Target, a DUF3168 domain-containing protein from Lactobacillales (possibly one domain of it): MIDLISELTTAFRTVVPESFYLKNNKETVIYPYLTFSYTGEPLAKNIKGFYLDVDIFDDNGKDNERIEQAMSQLVDFVDNDDNRIMTDELFIRFDYIKPNPIPTNSDTLQRRYAQIYVRADWRNK

Starting binder, a nanobody (VHH): QLQLVESGGGLVQAGGSMRLSCAASRNIIALTLGWHRQAPGKQRELVAKIGMLNIQYADSVKGRFTISRDNTKNTVYLQMNSLKVEDTAVYYCAARRHRNKDPYWGQGTQVTVSS

Predicted complex (target, then binder):
Amino acid sequence: MIDLISELTTAFRTVVPESFYLKNNKETVIYPYLTFSYTGEPLAKNIKGFYLDVDIFDDNGKDNERIEQAMSQLVDFVDNDDNRIMTDELFIRFDYIKPNPIPTNSDTLQRRYAQIYVRADWRNK
Amino acid sequence: QLQLVESGGGLVQAGGSMRLSCAASRNIIALTLGWHRQAPGKQRELVAKIGMLNIQYADSVKGRFTISRDNTKNTVYLQMNSLKVEDTAVYYCAARRHRNKDPYWGQGTQVTVSS
Repeated sequence: MIDLISELTTAFRTVVPESFYLKNNKETVIYPYLTFSYTGEPLAKNIKGFYLDVDIFDDNGKDNERIEQAMSQLVDFVDNDDNRIMTDELFIRFDYIKPNPIPTNSDTLQRRYAQIYVRADWRNK
Repeated sequence: QLQLVESGGGLVQAGGSMRLSCAASRNIIALTLGWHRQAPGKQRELVAKIGMLNIQYADSVKGRFTISRDNTKNTVYLQMNSLKVEDTAVYYCAARRHRNKDPYWGQGTQVTVSS
């Protein structure tokens, strides 16, 4: 589980350098940043798929171009099937991404949400 | 439309080194980039490719060639060391945005290795 989170964090950092599991705990917040969490049971028996809840945050006033570019790059990253994680212990494939344009939060920060489906395979060696 | 422009080709003696560059007209984040080559009378072949997470080399160039990318400059590089006459070819930069789409290609740059 820790290896999965670590590998996902590394992969997301290739798209958004400020990427974090759950929340950004840095004393000085750098924008834009990405947070992700997962739902479901990625390790239950033969079930190897789970959903990631991914948020991108920005603080660029009325200019949304930067956050839209970050989300677009994340979509392109997921849609490119060459972007797979392959280690000695772990294989992760990003299957699809579903951006959701309707935030339910009245926060003044810029925010974009997407759900990513991933499949993870732990190599038994 | 993504445009790719190769540079750095030319004439070099066997055993020498050369660095190819490929500048993209747009952001290369999330793209898979690569170098292919085509010798006269032969089919174009993969030399090296680099995704965001993975690098692959043709067996004939492993240990001699290094692919790298600078995403802030939208540029991909091919460092070629210990060049052989067999490496003589037109080298093409390629980029792939999405699965199942044809790559974008550059115009090519000639590399000639003399003995």

The site combined a helical surface of the target, including Ala11, Thr14, Val15, Gln73, Asp76 and Phe77, with a polar loop running from Asn80 to Arg84. In the starting design, the binder's CDR1 reached from the helical surface to the loop, CDR2 set nonpolar side chains against Phe77, and CDR3 faced the acidic Asp76 and Asp81. Residues are numbered sequentially along each chain, not by an antibody scheme.

All structures and outcomes here were computed, and none reflects a measured affinity. Each step made one edit to the parent sequence, meaning the best design up to that point, and was compared with it.

In step 1, Ala30Gly in CDR1 ranked better than the starting design. The alanine had rested against target Asp76 and Phe77 while its backbone hydrogen-bonded to Asn80. Glycine gave up the packing, kept that bond and added a backbone hydrogen bond to target Asn83, and the neighboring binder residue Leu31 came to lie against Asp76. Removing the methyl group may have let the main chain settle closer to the target loop. The edit was carried forward.

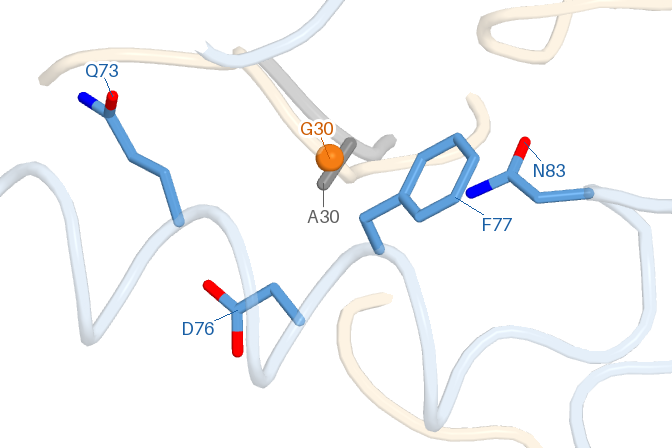
Ala30Gly, with the old residue in gray, the new one in orange, and target Gln73, Asp76, Phe77 and Asn83 in blue. Dashes in these pictures mark polar contacts in a single prediction; only those that persist from model to model count as bonds in the text.

Step 2, Leu53Trp in CDR2, was predicted to be severely damaging. Leucine had fitted among target Ala11, Phe77, Asn83 and Arg84, whereas with tryptophan the binder could not be placed reliably, leaving no new contacts to interpret. The indole ring was probably too bulky for that space. Leu53 stayed.

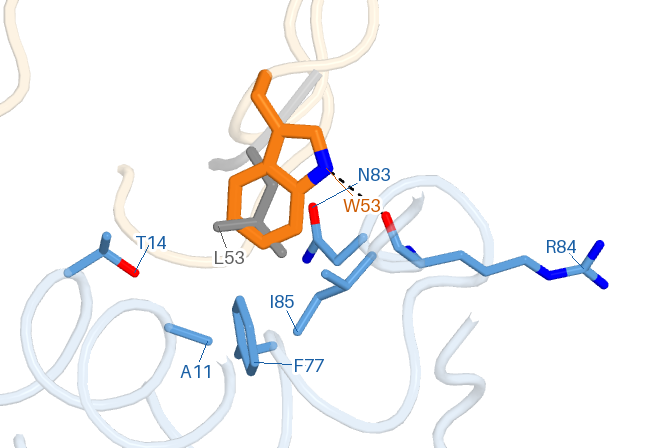
Leu53Trp, shown with target Ala11, Thr14, Phe77, Asn83, Arg84 and Ile85.

Asn54Gln, the CDR2 edit of step 3, left the ranking essentially unchanged. Asparagine had hydrogen-bonded to the target backbone at Asp82 and Arg84. Glutamine, with its amide one methylene farther out, only grazed those residues and Met86, and binder His98 lost its contact with target Asp79. These interactions seemed to add little, perhaps because water can satisfy the same polar groups. The edit was not kept.

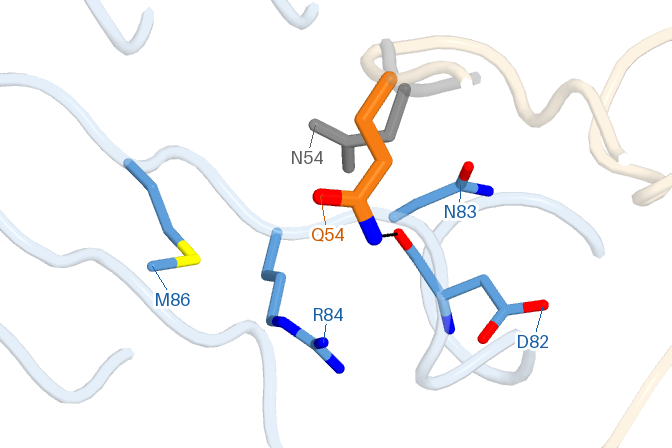
Asn54Gln beside target Asp82, Asn83, Arg84 and Met86.

In step 4, Arg99Lys in CDR3 was predicted to be tolerated, with no real gain or loss. Arginine had both lain against target Asp81 and formed a salt bridge with it, and lysine kept only the packing. A positive charge near this acidic loop may have served about as well as a defined ion pair. The parent sequence retained Arg99.

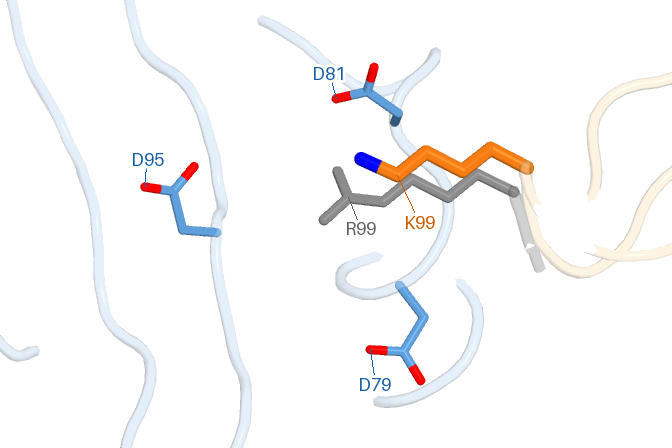
Arg99Lys with target Asp79, Asp81 and Asp95.

Step 5 introduced Gly51Ser in CDR2, which ranked far higher than the parent sequence. Glycine had made only a glancing contact with target Asn83. Serine sat against Asp82 and hydrogen-bonded both to its backbone and to Asn83. A hydroxyl on a short side chain can donate and accept hydrogen bonds in very little room, so it plausibly filled a small polar gap beside the loop. Ser51 joined Gly30 in the parent sequence.

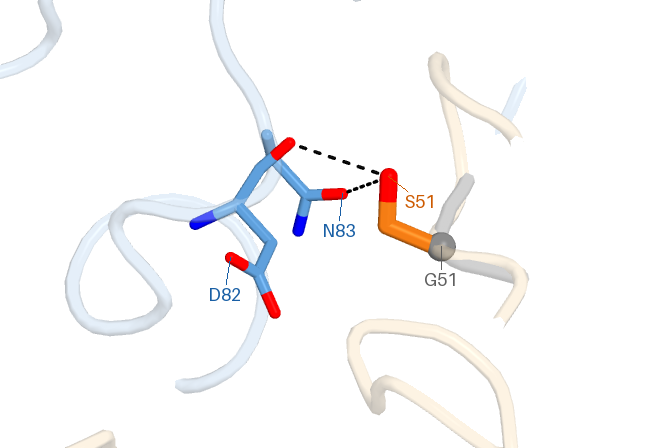
Gly51Ser next to target Asp82 and Asn83.

The predicted effect of Asn27Gly in CDR1, at step 6, was neutral. Asparagine had formed a hydrogen bond with target Gln73, while glycine had no persistent contact, and binder Leu31 no longer rested on target Asp76. Neither interaction appeared essential, although the contacts did not show why their loss cost so little. Asn27 remained.

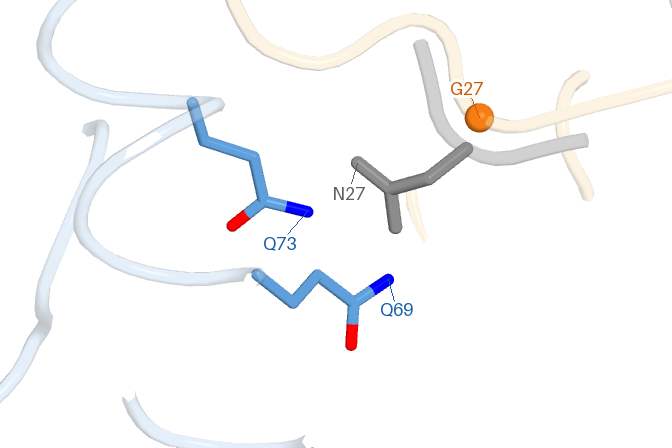
Asn27Gly with target Gln69 and Gln73.

In step 7, Ile29Val in CDR1 ranked about level with the parent sequence. Both side chains leaned on target Val15 and Gln73. Valine is one carbon smaller but shares isoleucine's nonpolar, beta-branched character, which was apparently enough for this part of the helical surface. The edit was not adopted.

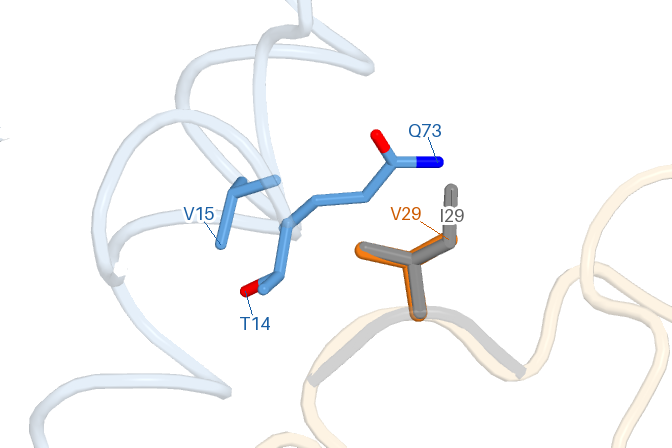
Ile29Val alongside target Thr14, Val15 and Gln73.

Thr32Asn, made in CDR1 at step 8, was computed to be strongly unfavorable. Threonine had hydrogen-bonded to target Asn80 and Asp82 and also nestled against Asp82. The asparagine variant gave no trustworthy model of the complex. Since both residues are polar, the position probably depended on the exact reach and shape of threonine, which a longer, planar amide could not reproduce. Thr32 was retained.

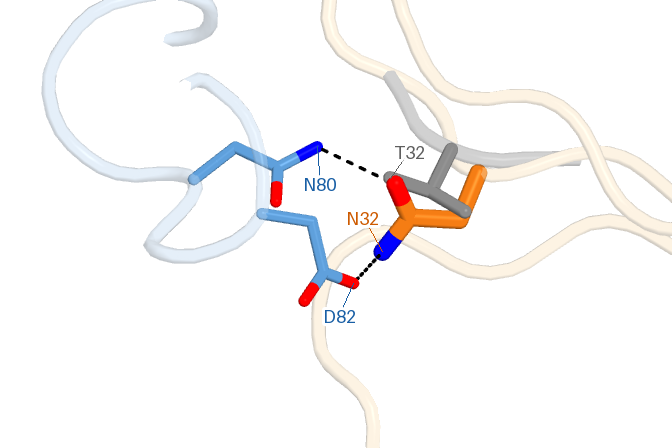
Thr32Asn with target Asn80 and Asp82.

Step 9, Leu53Ser in CDR2, ranked lower than the parent sequence. Serine stayed in touch with target Asn83 and made a hydrogen bond to its backbone, but leucine's contacts with Ala11, Phe77 and Arg84 were gone. The new bond apparently did not compensate for uncovering a nonpolar patch. Together with the tryptophan result, this suggested a need for a hydrophobic side chain of moderate size, and leucine stayed.

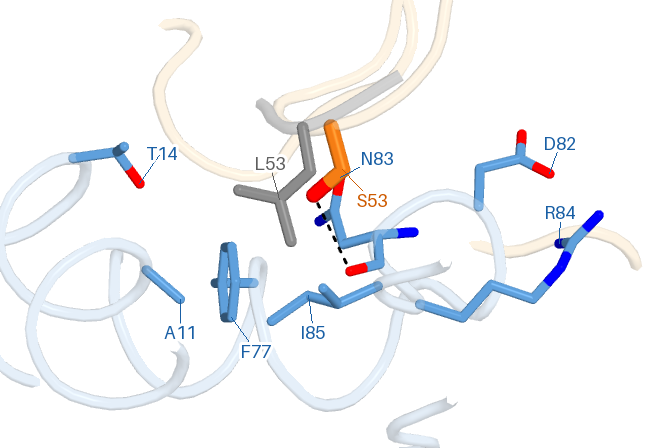
Leu53Ser among target Ala11, Thr14, Phe77 and Asp82 through Ile85.

At step 10, the predicted effect of Met52Tyr in CDR2 was negative. Methionine had lain against target Thr14, Phe77 and Asn83, with a backbone hydrogen bond to Asn83. Tyrosine kept all of this, reached Ala11 and Ile85, and hydrogen-bonded to the backbone of Ala11. Around it, however, binder Lys49 lost a salt bridge with target Asp82, binder Ser51 lost its bond to Asn83, and binder Leu53 traded Ala11 for Ile85. The rigid ring may have won its own contacts by displacing the rest of CDR2, so judging the edited residue alone would have been misleading. Met52 was kept.

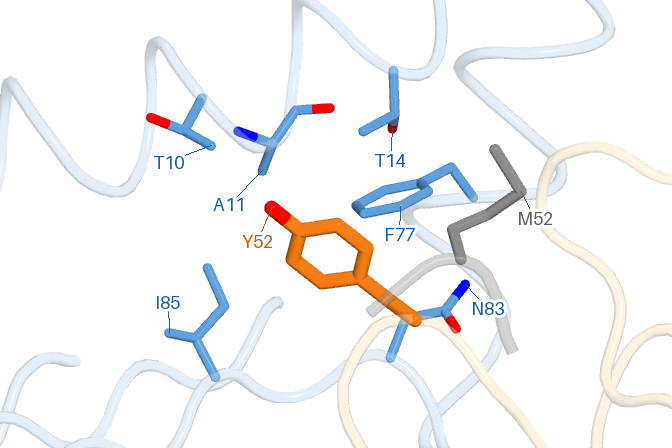
Met52Tyr with target Thr10, Ala11, Thr14, Phe77, Asn83 and Ile85.

Leu53Ile, in step 11, made no appreciable difference to the ranking. Isoleucine preserved this CDR2 position's contacts with target Phe77 and Asn83 and touched Ile85 in place of Ala11 and Arg84. That fitted the idea that a medium-sized aliphatic group over Phe77 mattered more than its exact branching. The parent sequence kept leucine.

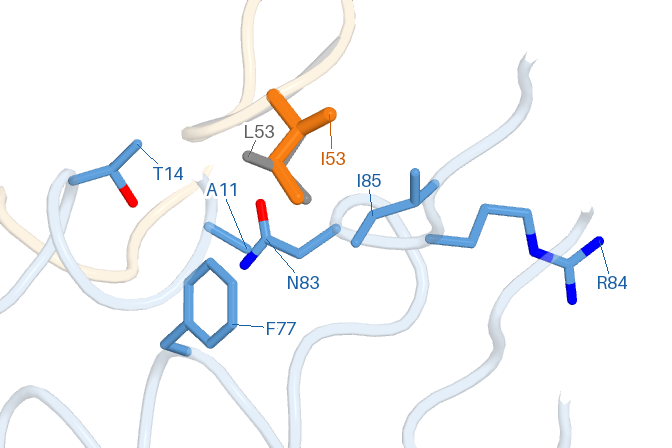
Leu53Ile, shown with target Ala11, Thr14, Phe77, Asn83, Arg84 and Ile85.

In step 12, Ile29Tyr in CDR1 ranked far worse. Tyrosine still met target Val15 and Gln73 and extended to Thr14, while binder Leu31 came away from target Asp76. That Leu31 contact had also been lost without penalty in step 6, so it was unlikely to be the whole explanation. More plausibly, the large ring disturbed how CDR1 sat on a surface suited to isoleucine or valine. The edit was dropped.

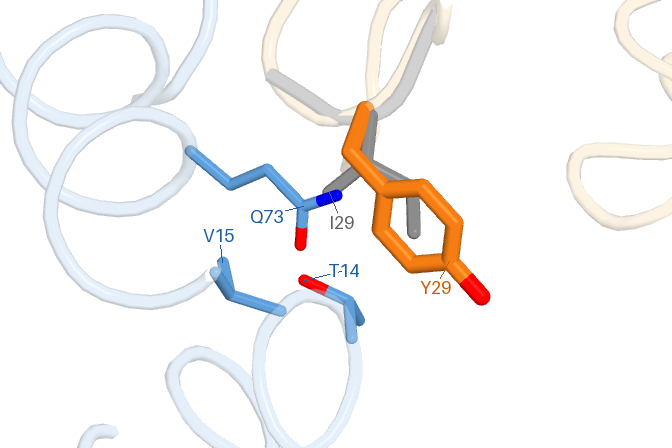
Ile29Tyr beside target Thr14, Val15 and Gln73.

Step 13, Arg97Gly in CDR3, was predicted to be advantageous. Arginine had formed a salt bridge with target Asp76, whereas glycine merely brushed Asp79 and Asn80. The contacts did not explain the gain. The long side chain may have been awkward to accommodate, or glycine may have allowed CDR3 a more relaxed backbone, but both ideas were conjecture. Gly97 was carried forward with Gly30 and Ser51.

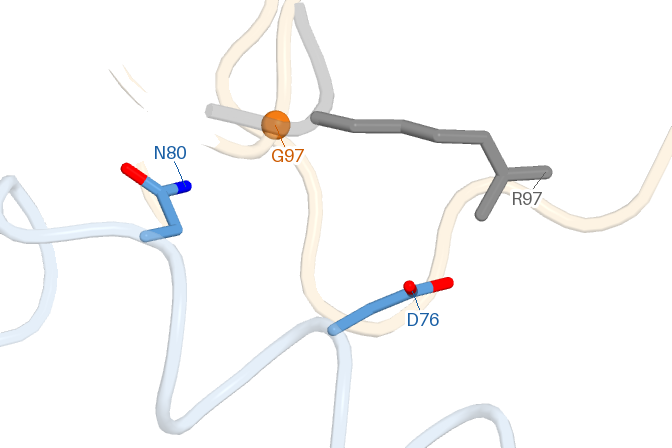
Arg97Gly with target Asp76 and Asn80.

Arg96Lys, the CDR3 edit of step 14, ranked neither clearly higher nor lower than the parent sequence. Arginine's salt bridges with target Asp81 and Asp82 gave way to a faint contact between lysine and Asn80. Meanwhile, binder Arg99 gained a hydrogen bond to the backbone of target Val78 and a contact with Asp79, which may have offset the loss. Arg96 stayed.

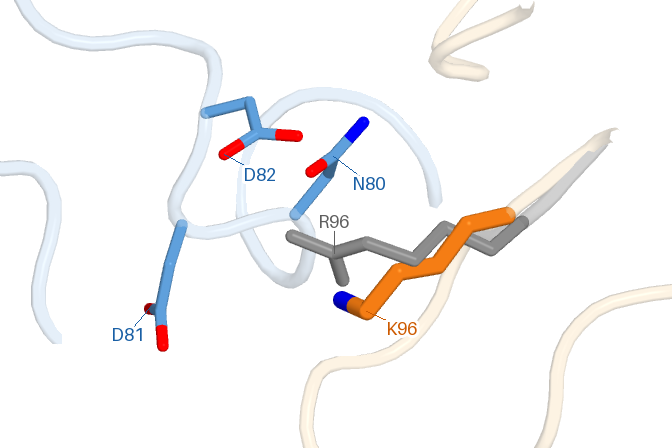
Arg96Lys near target Asn80, Asp81 and Asp82.

In step 15, Gly30Ser in CDR1 was computed to be highly unfavorable. Like the original alanine, serine pressed against target Asp76 and had a backbone hydrogen bond to Asn80 but lacked glycine's bond to Asn83. Binder Asn27, Ile29 and Leu31 also lost their respective contacts with target Gln73, Val15 and Asp76, although binder Met52 newly reached Val15. With both alanine and serine ranking below glycine, even a small side chain here seemed to hold CDR1 out of its preferred position. Gly30 was retained.

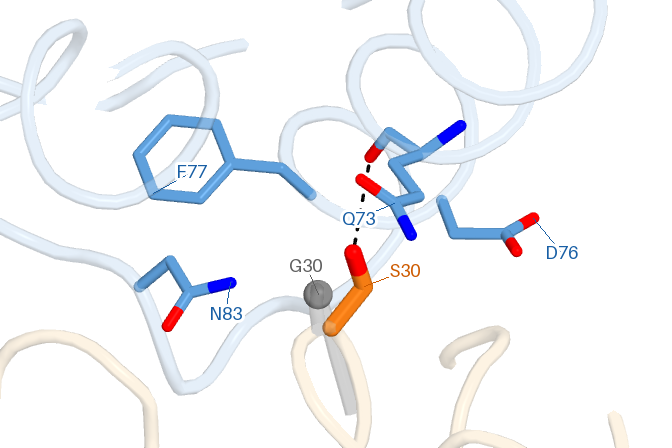
Gly30Ser with target Gln73, Asp76, Phe77 and Asn83.

Step 16, Ile29Met in CDR1, ranked worse than the parent sequence. Methionine touched target Val15 and Gln73 just as isoleucine had, so the contacts offered no explanation. Given that valine was tolerated and tyrosine was not, the position may have preferred a compact, beta-branched side chain to a longer one. Ile29 remained.

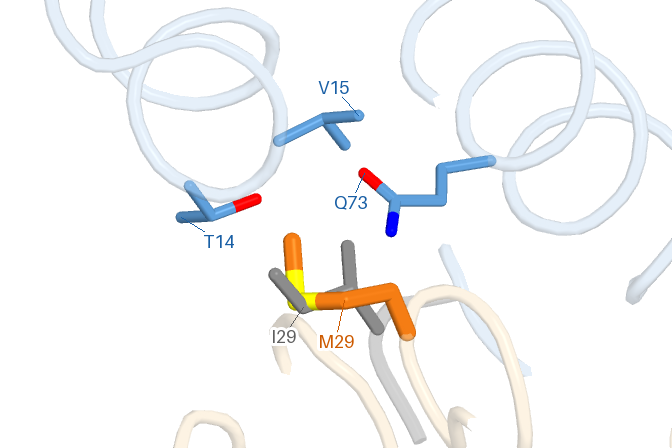
Ile29Met alongside target Thr14, Val15 and Gln73.

The best design overall carried Ala30Gly, Gly51Ser and Arg97Gly. It ranked far better than the starting design, and its interface was predicted with confidence.

Final sequence: QLQLVESGGGLVQAGGSMRLSCAASRNIIGLTLGWHRQAPGKQRELVAKISMLNIQYADSVKGRFTISRDNTKNTVYLQMNSLKVEDTAVYYCAARGHRNKDPYWGQGTQVTVSS

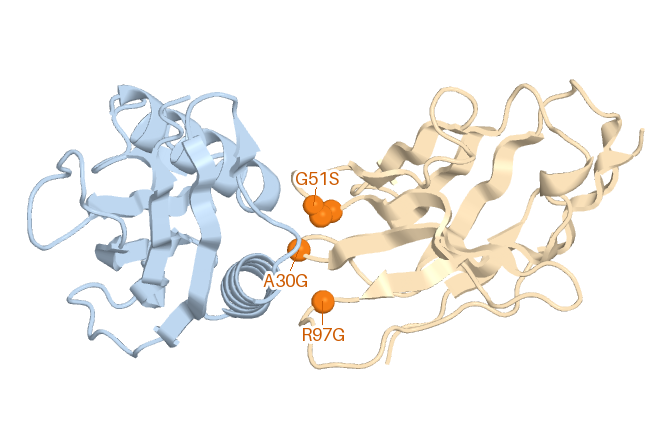
The whole final complex, with the target in pale blue, the binder in pale orange and the residues that differ from the start as orange spheres.

Taken together, the predictions favored a binder that fitted closely against target Asn80, Asp82 and Asn83 through small residues: glycine at binder position 30 for backbone hydrogen bonds, and short hydroxyl side chains at Thr32 and Ser51. Beside these, they favored moderate nonpolar bulk, with methionine at 52 and leucine or isoleucine at 53 over target Phe77, and isoleucine or valine at 29 against target Val15 and Gln73.

Binder Arg26, Lys49, Arg96 and Arg99 paired with target aspartates in the final model, but a salt bridge was no guarantee of benefit. Lysine was tolerated at 96 and 99, and glycine was preferred to arginine at 97. The hydrogen bonds of binder Asn27 and Asn54 also appeared individually dispensable. What the predictions argued against was a side chain at 30, asparagine at 32, methionine at 29, serine at 53, and large aromatic rings at 29, 52 or 53, even where a ring touched more of the target.